Q: What surface does this 68-residue minibinder cover on its target, a helix-turn-helix domain protein from Xanthomonadales?

Target: MSALSIRIRKARLSARLSQAELARRVGVKRSAVTQWEHPFGTTPNMHHLLQIAVEAGVSAEWLATARGAMRPDAGDATGAERGEHAHDEAESDLLMRFRRLPAQKRRIALRILDALAG

Starting binder: MKKKKKKFKKAFERAIKVVEELISESDEESKKILSELRILAKILKKKASRRSLFFFLKMAIMALEQLP

Modelled complex:
């Protein structure tokens, strides 16, 4: 999984943290961070993804979706969007994950989507 | 002034209600995961926007992937 695992690594390195140090700050074992940064490794749960963003000082939205600026105080986010294909990748990843859900979970996701759309 | 924000806040209010219903119907492992999603929705409601809605949807799908 090139997009999320790469962004986690980029976030960690931008904060000058080792994998062990990030793990300590997030409250997990170092092996969990190694797996999160591995192309075929585990995906962090929602709680851990938010903690990674806080500890690395990056936008949780950017970390999770590749949308917007990497840093929350980067000013105008439109500049970052022009040179990247992250927008299409985030939407494609979302659709792929949705399609892979078992039918029962897809129906739940649609209930949530319907609530958001009004 | 803040018309779009009120619209997005109502979207999160509806989503919170759905998540609370899911929590009440779920086993203990699922309740833990869905409770985190409910908390996220409450946080994002305070700064509701189109971007936070997309972010919430992504996190919701990831949470659903992890349900038993």
């Amino acid at each position: 999984m090139s997009a999320l695992s790469i962004r986690i690594r980029k976030a960690r390195l931008s904060a000058r943290l080792s994998q062990a140090e990030l793990a300590r700050r997030v409250g997990v074992k170092r092996s969990a961070v190694t797996q999160w940064e591995h192309p075929f490794g585990t995906t962090p749960n929602m709680h851990h993804l938010l903690q990674i963003a806080v500890e690395a000082g990056v936008s949780a939205e950017w970390l999770a979706t590749a949308r917007g600026a990497m840093r929350p105080d980067a000013g105008d986010a439109t500049g970052a969007e022009r040179g990247e294909h992250a927008h299409d990748e985030a939407e494609s990843d979302l659709l792929m994950r949705f399609r892979r859900l078992p039918a029962q979970k897809r129906r739940i996701a649609l209930r949530i989507l319907d609530a958001l759309a009004g | 002034m803040k018309k779009k924000k009120k619209k997005f806040k109502k979207a999160f209010e509806r989503a919170i209600k759905v998540v609370e219903e899911l929590i009440s119907e779920s086993d203990e492992e699922s309740k833990k995961i869905l409770s985190e999603l409910r908390i996220l929705a409450k946080i994002l409601k305070k700064k509701a926007s189109r971007r936070s809605l997309f972010f919430f949807l992504k996190m919701a799908i990831m949470a659903l992937e992890q349900l038993p």

A: A mostly helical one. It runs from the target's Met46 and Leu50, past Ala64 and Leu94, to Ile112 and Leu116, with charged residues such as Asp93 and Arg97 alongside. The binder's third helix makes most of the contacts, flanked by the other two. Every structure and binding verdict here comes from prediction rather than measurement.

Q: The first trial is p.Leu67Met, in the binder's tail, where the backbone hydrogen-bonds to target Lys105. Is it worth making?

A: Not for binding; no change is expected. Methionine keeps that bond, which needs no particular side chain. The starting design remains the parent sequence, the best so far and the basis for the next mutation.

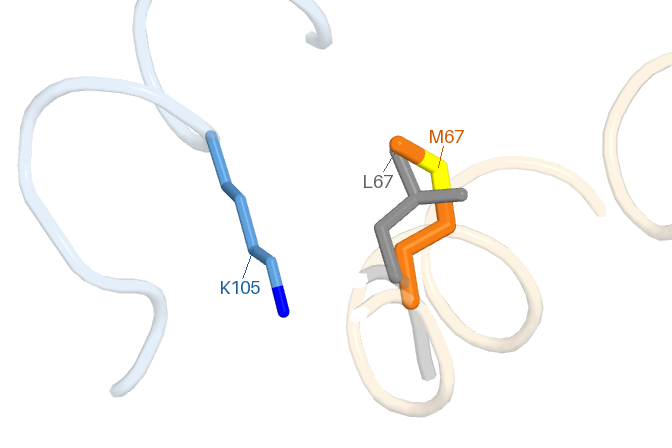
p.Leu67Met beside target Lys105, with the old side chain gray, the new one orange and target residues blue. Throughout, dashed lines are the polar contacts of just the one model drawn; a bond that most other predictions lack is treated as absent in the text.

Q: In the third helix, Met62 only grazes target residues such as Leu49 and Arg97. Is p.Met62Phe an improvement or a regression?

A: A predicted regression. The ring settles against target Met46 and Leu49, but binder Glu65 loses touch with target Leu101. A rigid ring here may disturb its neighbours.

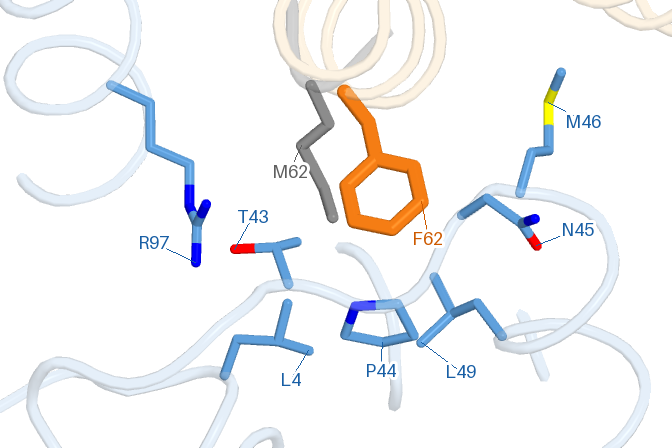
p.Met62Phe with target Met46, Leu49 and Arg97.

Q: Binder Leu64 rests on target Ile108 and Ala109, its backbone bonded to Lys105. Does p.Leu64Gln enhance binding?

A: No, predicted binding falls sharply. The binder cannot be placed reliably, so its new contacts are unknown. A polar amide probably suits this greasy patch poorly.

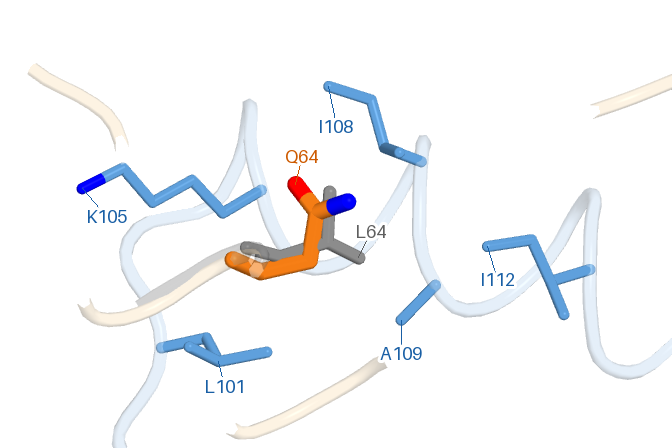
p.Leu64Gln with target Lys105, Ile108 and Ala109.

Q: Early in the third helix, Phe55 lies against target Leu50, Ala60, Glu61 and Ala64. What consequence does p.Phe55His have?

A: Modelled binding becomes weaker. Histidine merely brushes Ala60 and Glu61, and binder Arg51 loses its salt bridge to target Glu61. The smaller, more polar ring seems unable to fill the site.

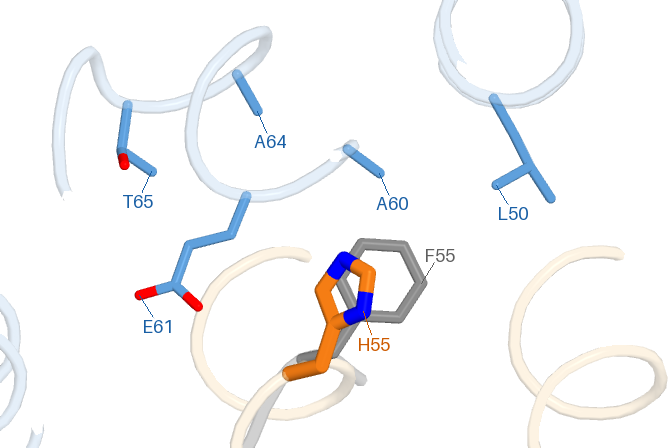
p.Phe55His with target Leu50, Ala60, Glu61 and Ala64.

Q: Its neighbour Phe54 touches target Thr65, Arg67, Ala90, Glu91 and Leu94. How would you characterise p.Phe54Gln?

A: Unfavourable: binding is predicted to suffer. Glutamine keeps only a faint contact with Arg67, suggesting that phenylalanine's broad nonpolar face is what bridges these stretches of the target.

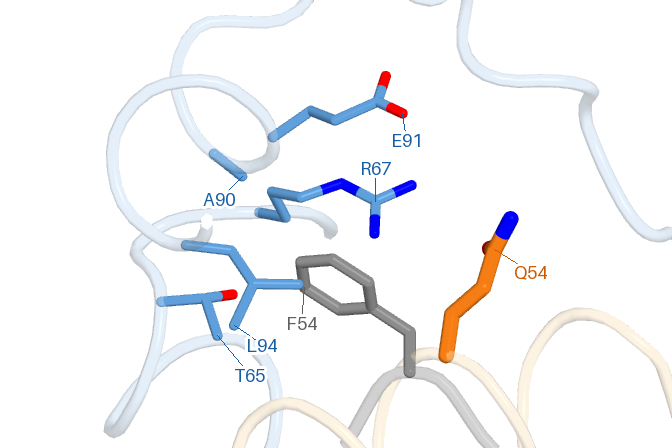
p.Phe54Gln with target Thr65, Arg67, Ala90, Glu91 and Leu94.

Q: In the first helix, Arg14 touches target Ala115 and hydrogen-bonds to its backbone. Is p.Arg14Thr worthwhile?

A: Not for binding, which is expected to stay level. Threonine still touches Ala115 without the hydrogen bond, so that bond appears dispensable. The parent sequence keeps arginine.

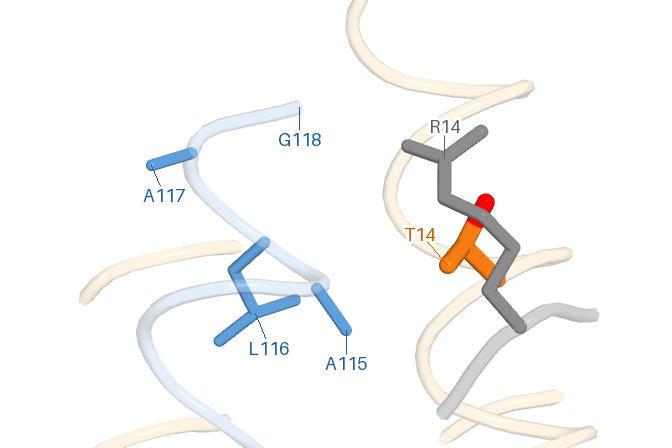
p.Arg14Thr with target Ala115 and Leu116.

Q: Gln66 ends the third helix, against target Asn45. Is p.Gln66Glu a step forward or back?

A: A step forward in predicted binding, and it joins the parent sequence. Glutamate keeps the contact and adds a hydrogen bond to Asn45, plausibly because a carboxylate is a strong acceptor. Binder Glu36 and Ala63 also come to rest on target Met46.

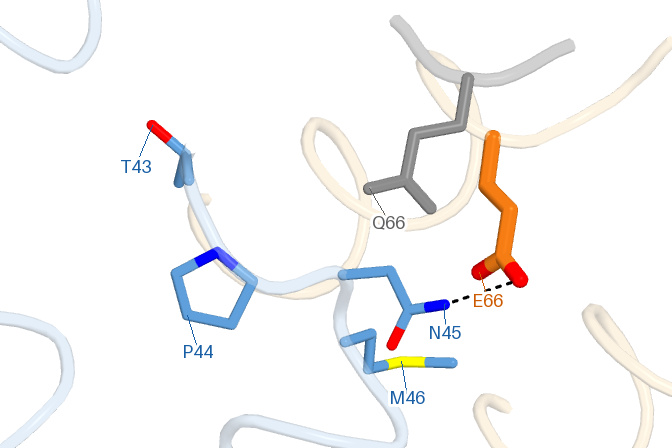
p.Gln66Glu with target Asn45 and Met46.

Q: Binder Lys58, in the third helix, touches target Ala64 and Leu94, bonds to the Ala64 backbone and pairs with Asp93, but sits near the like charges of Arg7 and Arg97. Does p.Lys58Asp strengthen binding?

A: No, it reduces predicted binding. Aspartate forms a salt bridge with Arg97 but gives up the links to Ala64 and Asp93. It is probably too short to reach the former and may repel the latter.

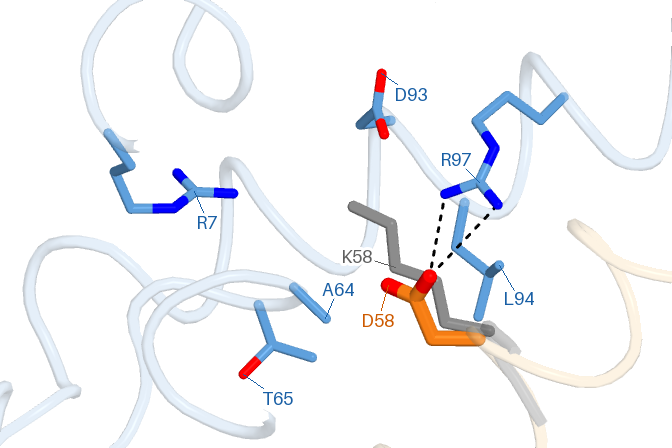
p.Lys58Asp with target Arg7, Ala64, Asp93 and Arg97.

Q: In the second helix, Glu36 touches target Met46 and hydrogen-bonds to His47. What does p.Glu36Tyr do?

A: Computed binding becomes much weaker. Tyrosine lies against His47 alone, with no hydrogen bond, and binder Arg51 parts from target Glu61. That distant loss suggests the bulky ring shifts how the binder sits.

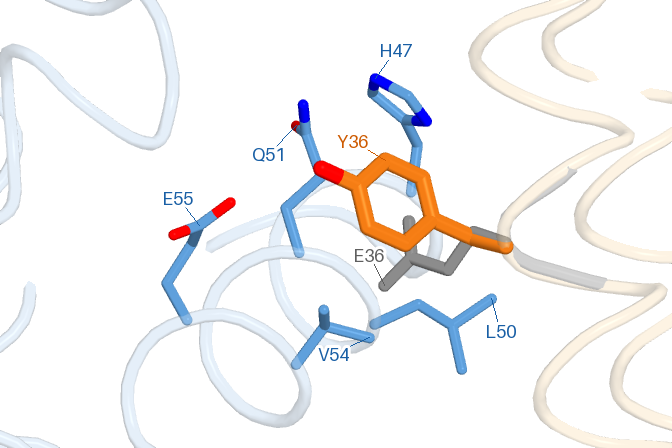
p.Glu36Tyr, with the old binder laid onto the new pose, near target His47, Leu50 and Gln51.

Q: Binder Phe55 now contacts target Ala60, Glu61, Ala64 and Thr65. How would you describe the effect of p.Phe55Val?

A: Strongly unfavourable, by prediction. Valine scarcely reaches Ala60, and binder Glu36 loses its hold on target Met46 and His47. Being hydrophobic is apparently not enough here without size.

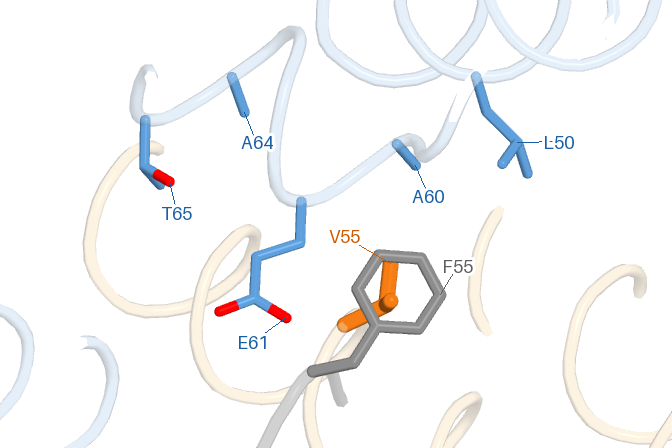
p.Phe55Val with target Ala60, Glu61, Ala64 and Thr65.

Q: Binder Phe54 still spans from target Thr65 and Arg67 to Ala90, Glu91 and Leu94. Is p.Phe54Tyr worth a try?

A: Probably not; binding is predicted to fall steeply. Tyrosine hydrogen-bonds to the backbones of Ala90 and Glu91 but leaves Thr65 and Arg67. Accommodating the hydroxyl may pull the ring out of its bridging position.

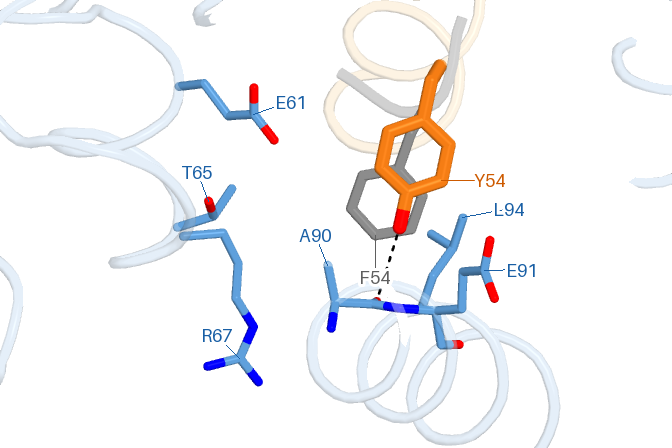
p.Phe54Tyr with target Thr65, Arg67, Ala90 and Glu91.

Q: Back to binder Leu64, on target Ile108 and Ala109. Is p.Leu64Tyr an improvement or a regression?

A: A large regression in modelled binding. Tyrosine keeps the backbone bond to target Lys105 and touches Ile108 and Ile112, but loses Ala109. Leucine likely fits a recess that the long ring cannot.

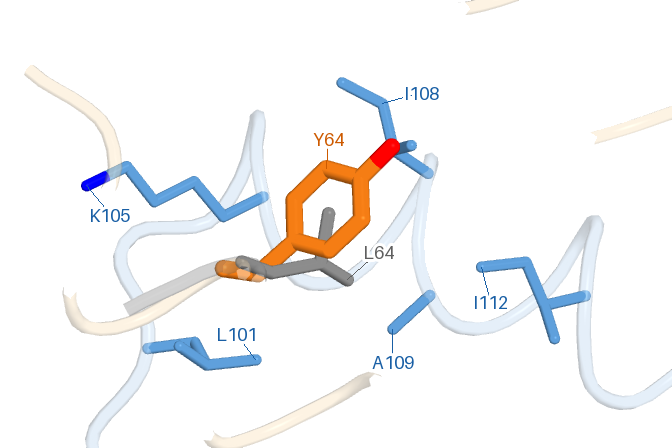
p.Leu64Tyr with target Ile108, Ala109 and Ile112.

Q: Next door, binder Glu65 forms a salt bridge with target Arg97 and touches Leu101. Does p.Glu65Asp enhance binding?

A: No, it greatly reduces predicted binding. Aspartate keeps Leu101 and gains a backbone hydrogen bond to target Lys105, but the salt bridge is gone. The same charge, one carbon shorter, seems to fall short of Arg97.

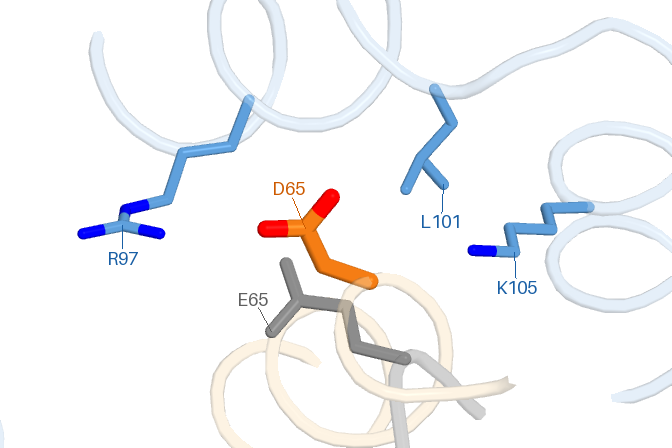
p.Glu65Asp with target Arg97, Leu101 and Lys105.

Q: What follows from p.Phe55Glu, which replaces the ring lying on target Ala60, Glu61, Ala64 and Thr65?

A: Binding is expected to become far weaker. Glutamate only skims the site, and binder Arg51 loses its salt bridge to target Glu61. As with histidine and valine, lost packing is the likely cause, perhaps compounded by repulsion from Glu61.

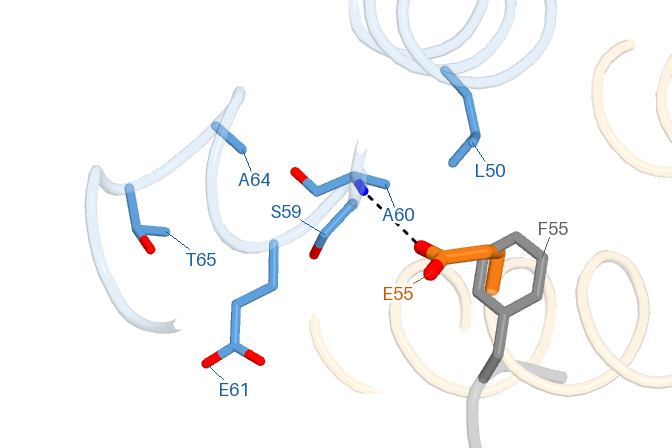
p.Phe55Glu with target Leu50, Ser59, Ala60 and Glu61.

Q: Binder Lys58 still links target Ala64 and Asp93, close to Arg7 and Arg97. How would you characterise p.Lys58Tyr?

A: Favourable: predicted binding improves, and the mutation enters the parent sequence. Tyrosine keeps the Ala64 backbone bond, hydrogen-bonds to Asp93 and Arg97, and lies against these and target Thr65 and Leu94. It probably supplies reach and packing without putting a positive charge near the arginines.

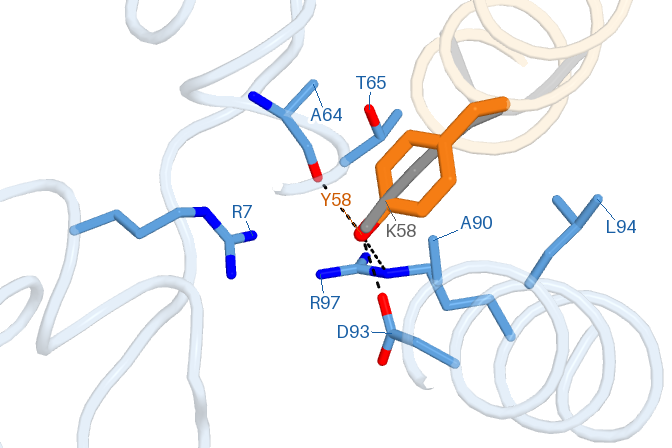
p.Lys58Tyr with target Ala64, Asp93, Leu94 and Arg97.

Q: In this parent sequence, Met62 rests on target Met46 and Leu49. Is p.Met62Phe worth making here?

A: Probably not; binding is again predicted to fall. The ring keeps both contacts and adds target Thr43, Asn45 and Arg97, so the contacts alone do not explain the loss.

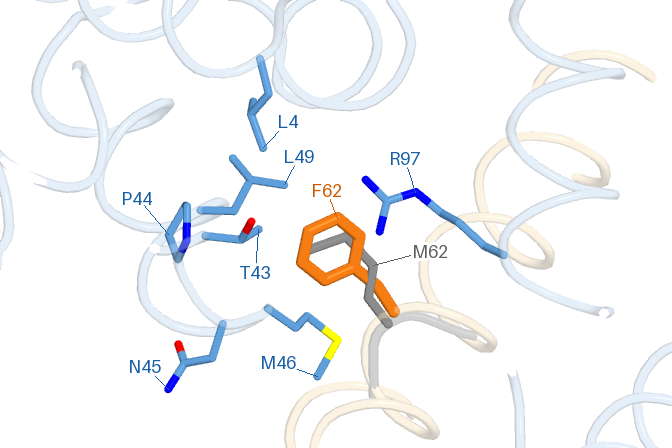
p.Met62Phe with target Thr43, Asn45, Met46, Leu49 and Arg97.

Q: Phe12, in the binder's first helix, has no consistent contact with the target. Is p.Phe12Leu a gain or a setback?

A: Neither; it performs on par in the predictions and is not kept. Leucine just grazes target Leu116, so the position seems peripheral.

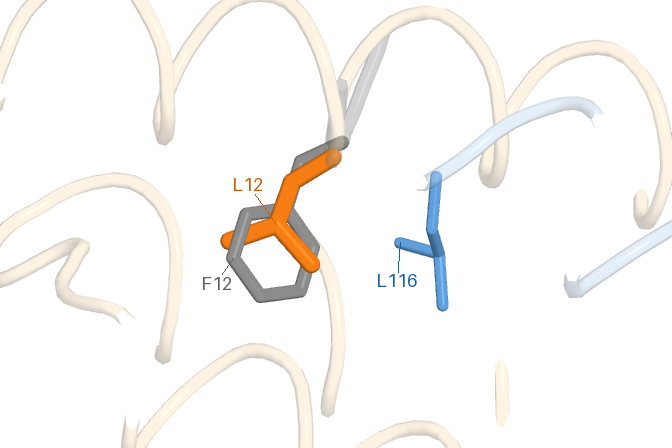
p.Phe12Leu with target Leu116.

Q: Ile61, in the third helix, sits against target Leu94, Arg97 and Phe98. Does p.Ile61Val improve binding?

A: No, computed binding is essentially unaltered. Valine trades Phe98 for target Leu101, plausibly an even exchange of hydrophobic contacts. Isoleucine stays.

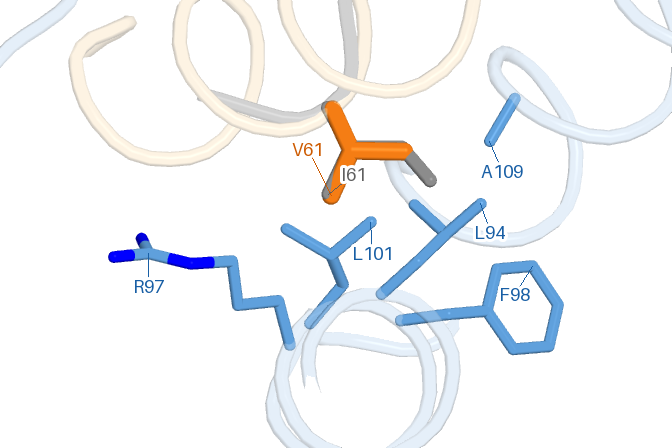
p.Ile61Val with target Leu94, Arg97, Phe98 and Leu101.

Q: Binder Leu67 still bonds through its backbone to target Lys105. What consequence does p.Leu67Met have now?

A: None is predicted for binding, and leucine stays. The backbone bond persists. Elsewhere, binder Glu25 gains a salt bridge to target Arg111, while binder Tyr58 loses its bond to target Ala64; these changes may be minor or may cancel.

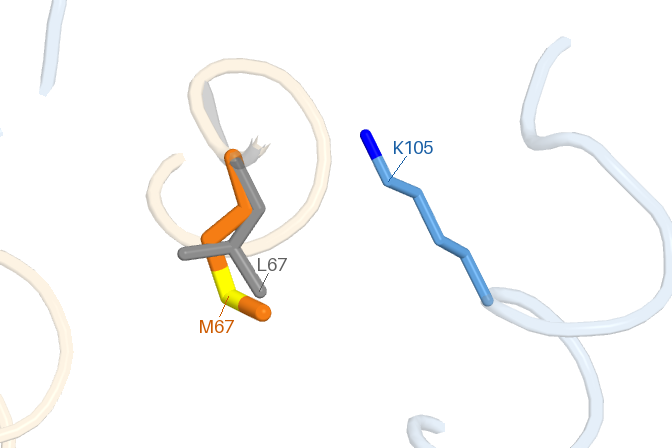
p.Leu67Met with target Lys105.

Q: Which design comes out best overall?

A: The one carrying p.Lys58Tyr+p.Gln66Glu. It is predicted to bind far better than the start, and its interface is modelled with confidence.

Final binder: MKKKKKKFKKAFERAIKVVEELISESDEESKKILSELRILAKILKKKASRRSLFFFLYMAIMALEELP

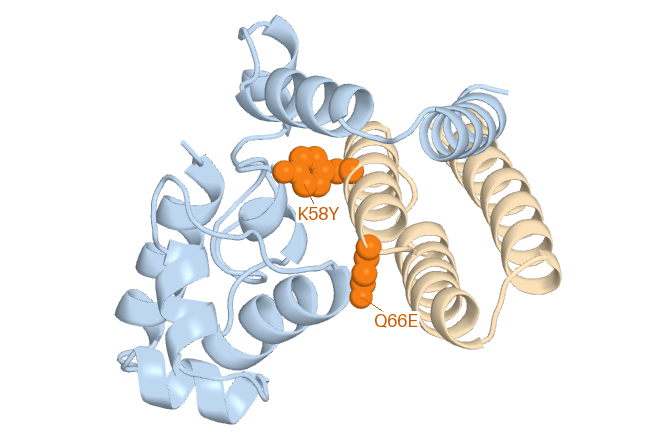
The whole final complex, with the target pale blue, the binder pale orange and the side chains of p.Lys58Tyr+p.Gln66Glu as orange spheres.

Q: So what does this target want from a binder?

A: The predictions favour a third helix with closely fitted hydrophobic side chains: phenylalanine at binder positions 54 and 55, leucine at 64, and methionine over phenylalanine at 62. Around these, they favour polar groups that reach their partners: Tyr58 for target Asp93 and Arg97, Glu65 for target Arg97, Glu66 for target Asn45 and, from the second helix, Glu36 for target His47. Binder positions 12, 14, 61 and 67 tolerate the substitutions tried, without gain.

They argue against smaller or more polar residues at 54 and 55, glutamine at 64, a short aspartate at 58 or 65, and tyrosine at 36, 54 or 64. A new hydrogen bond or salt bridge need not improve predicted binding when it costs contacts already in place.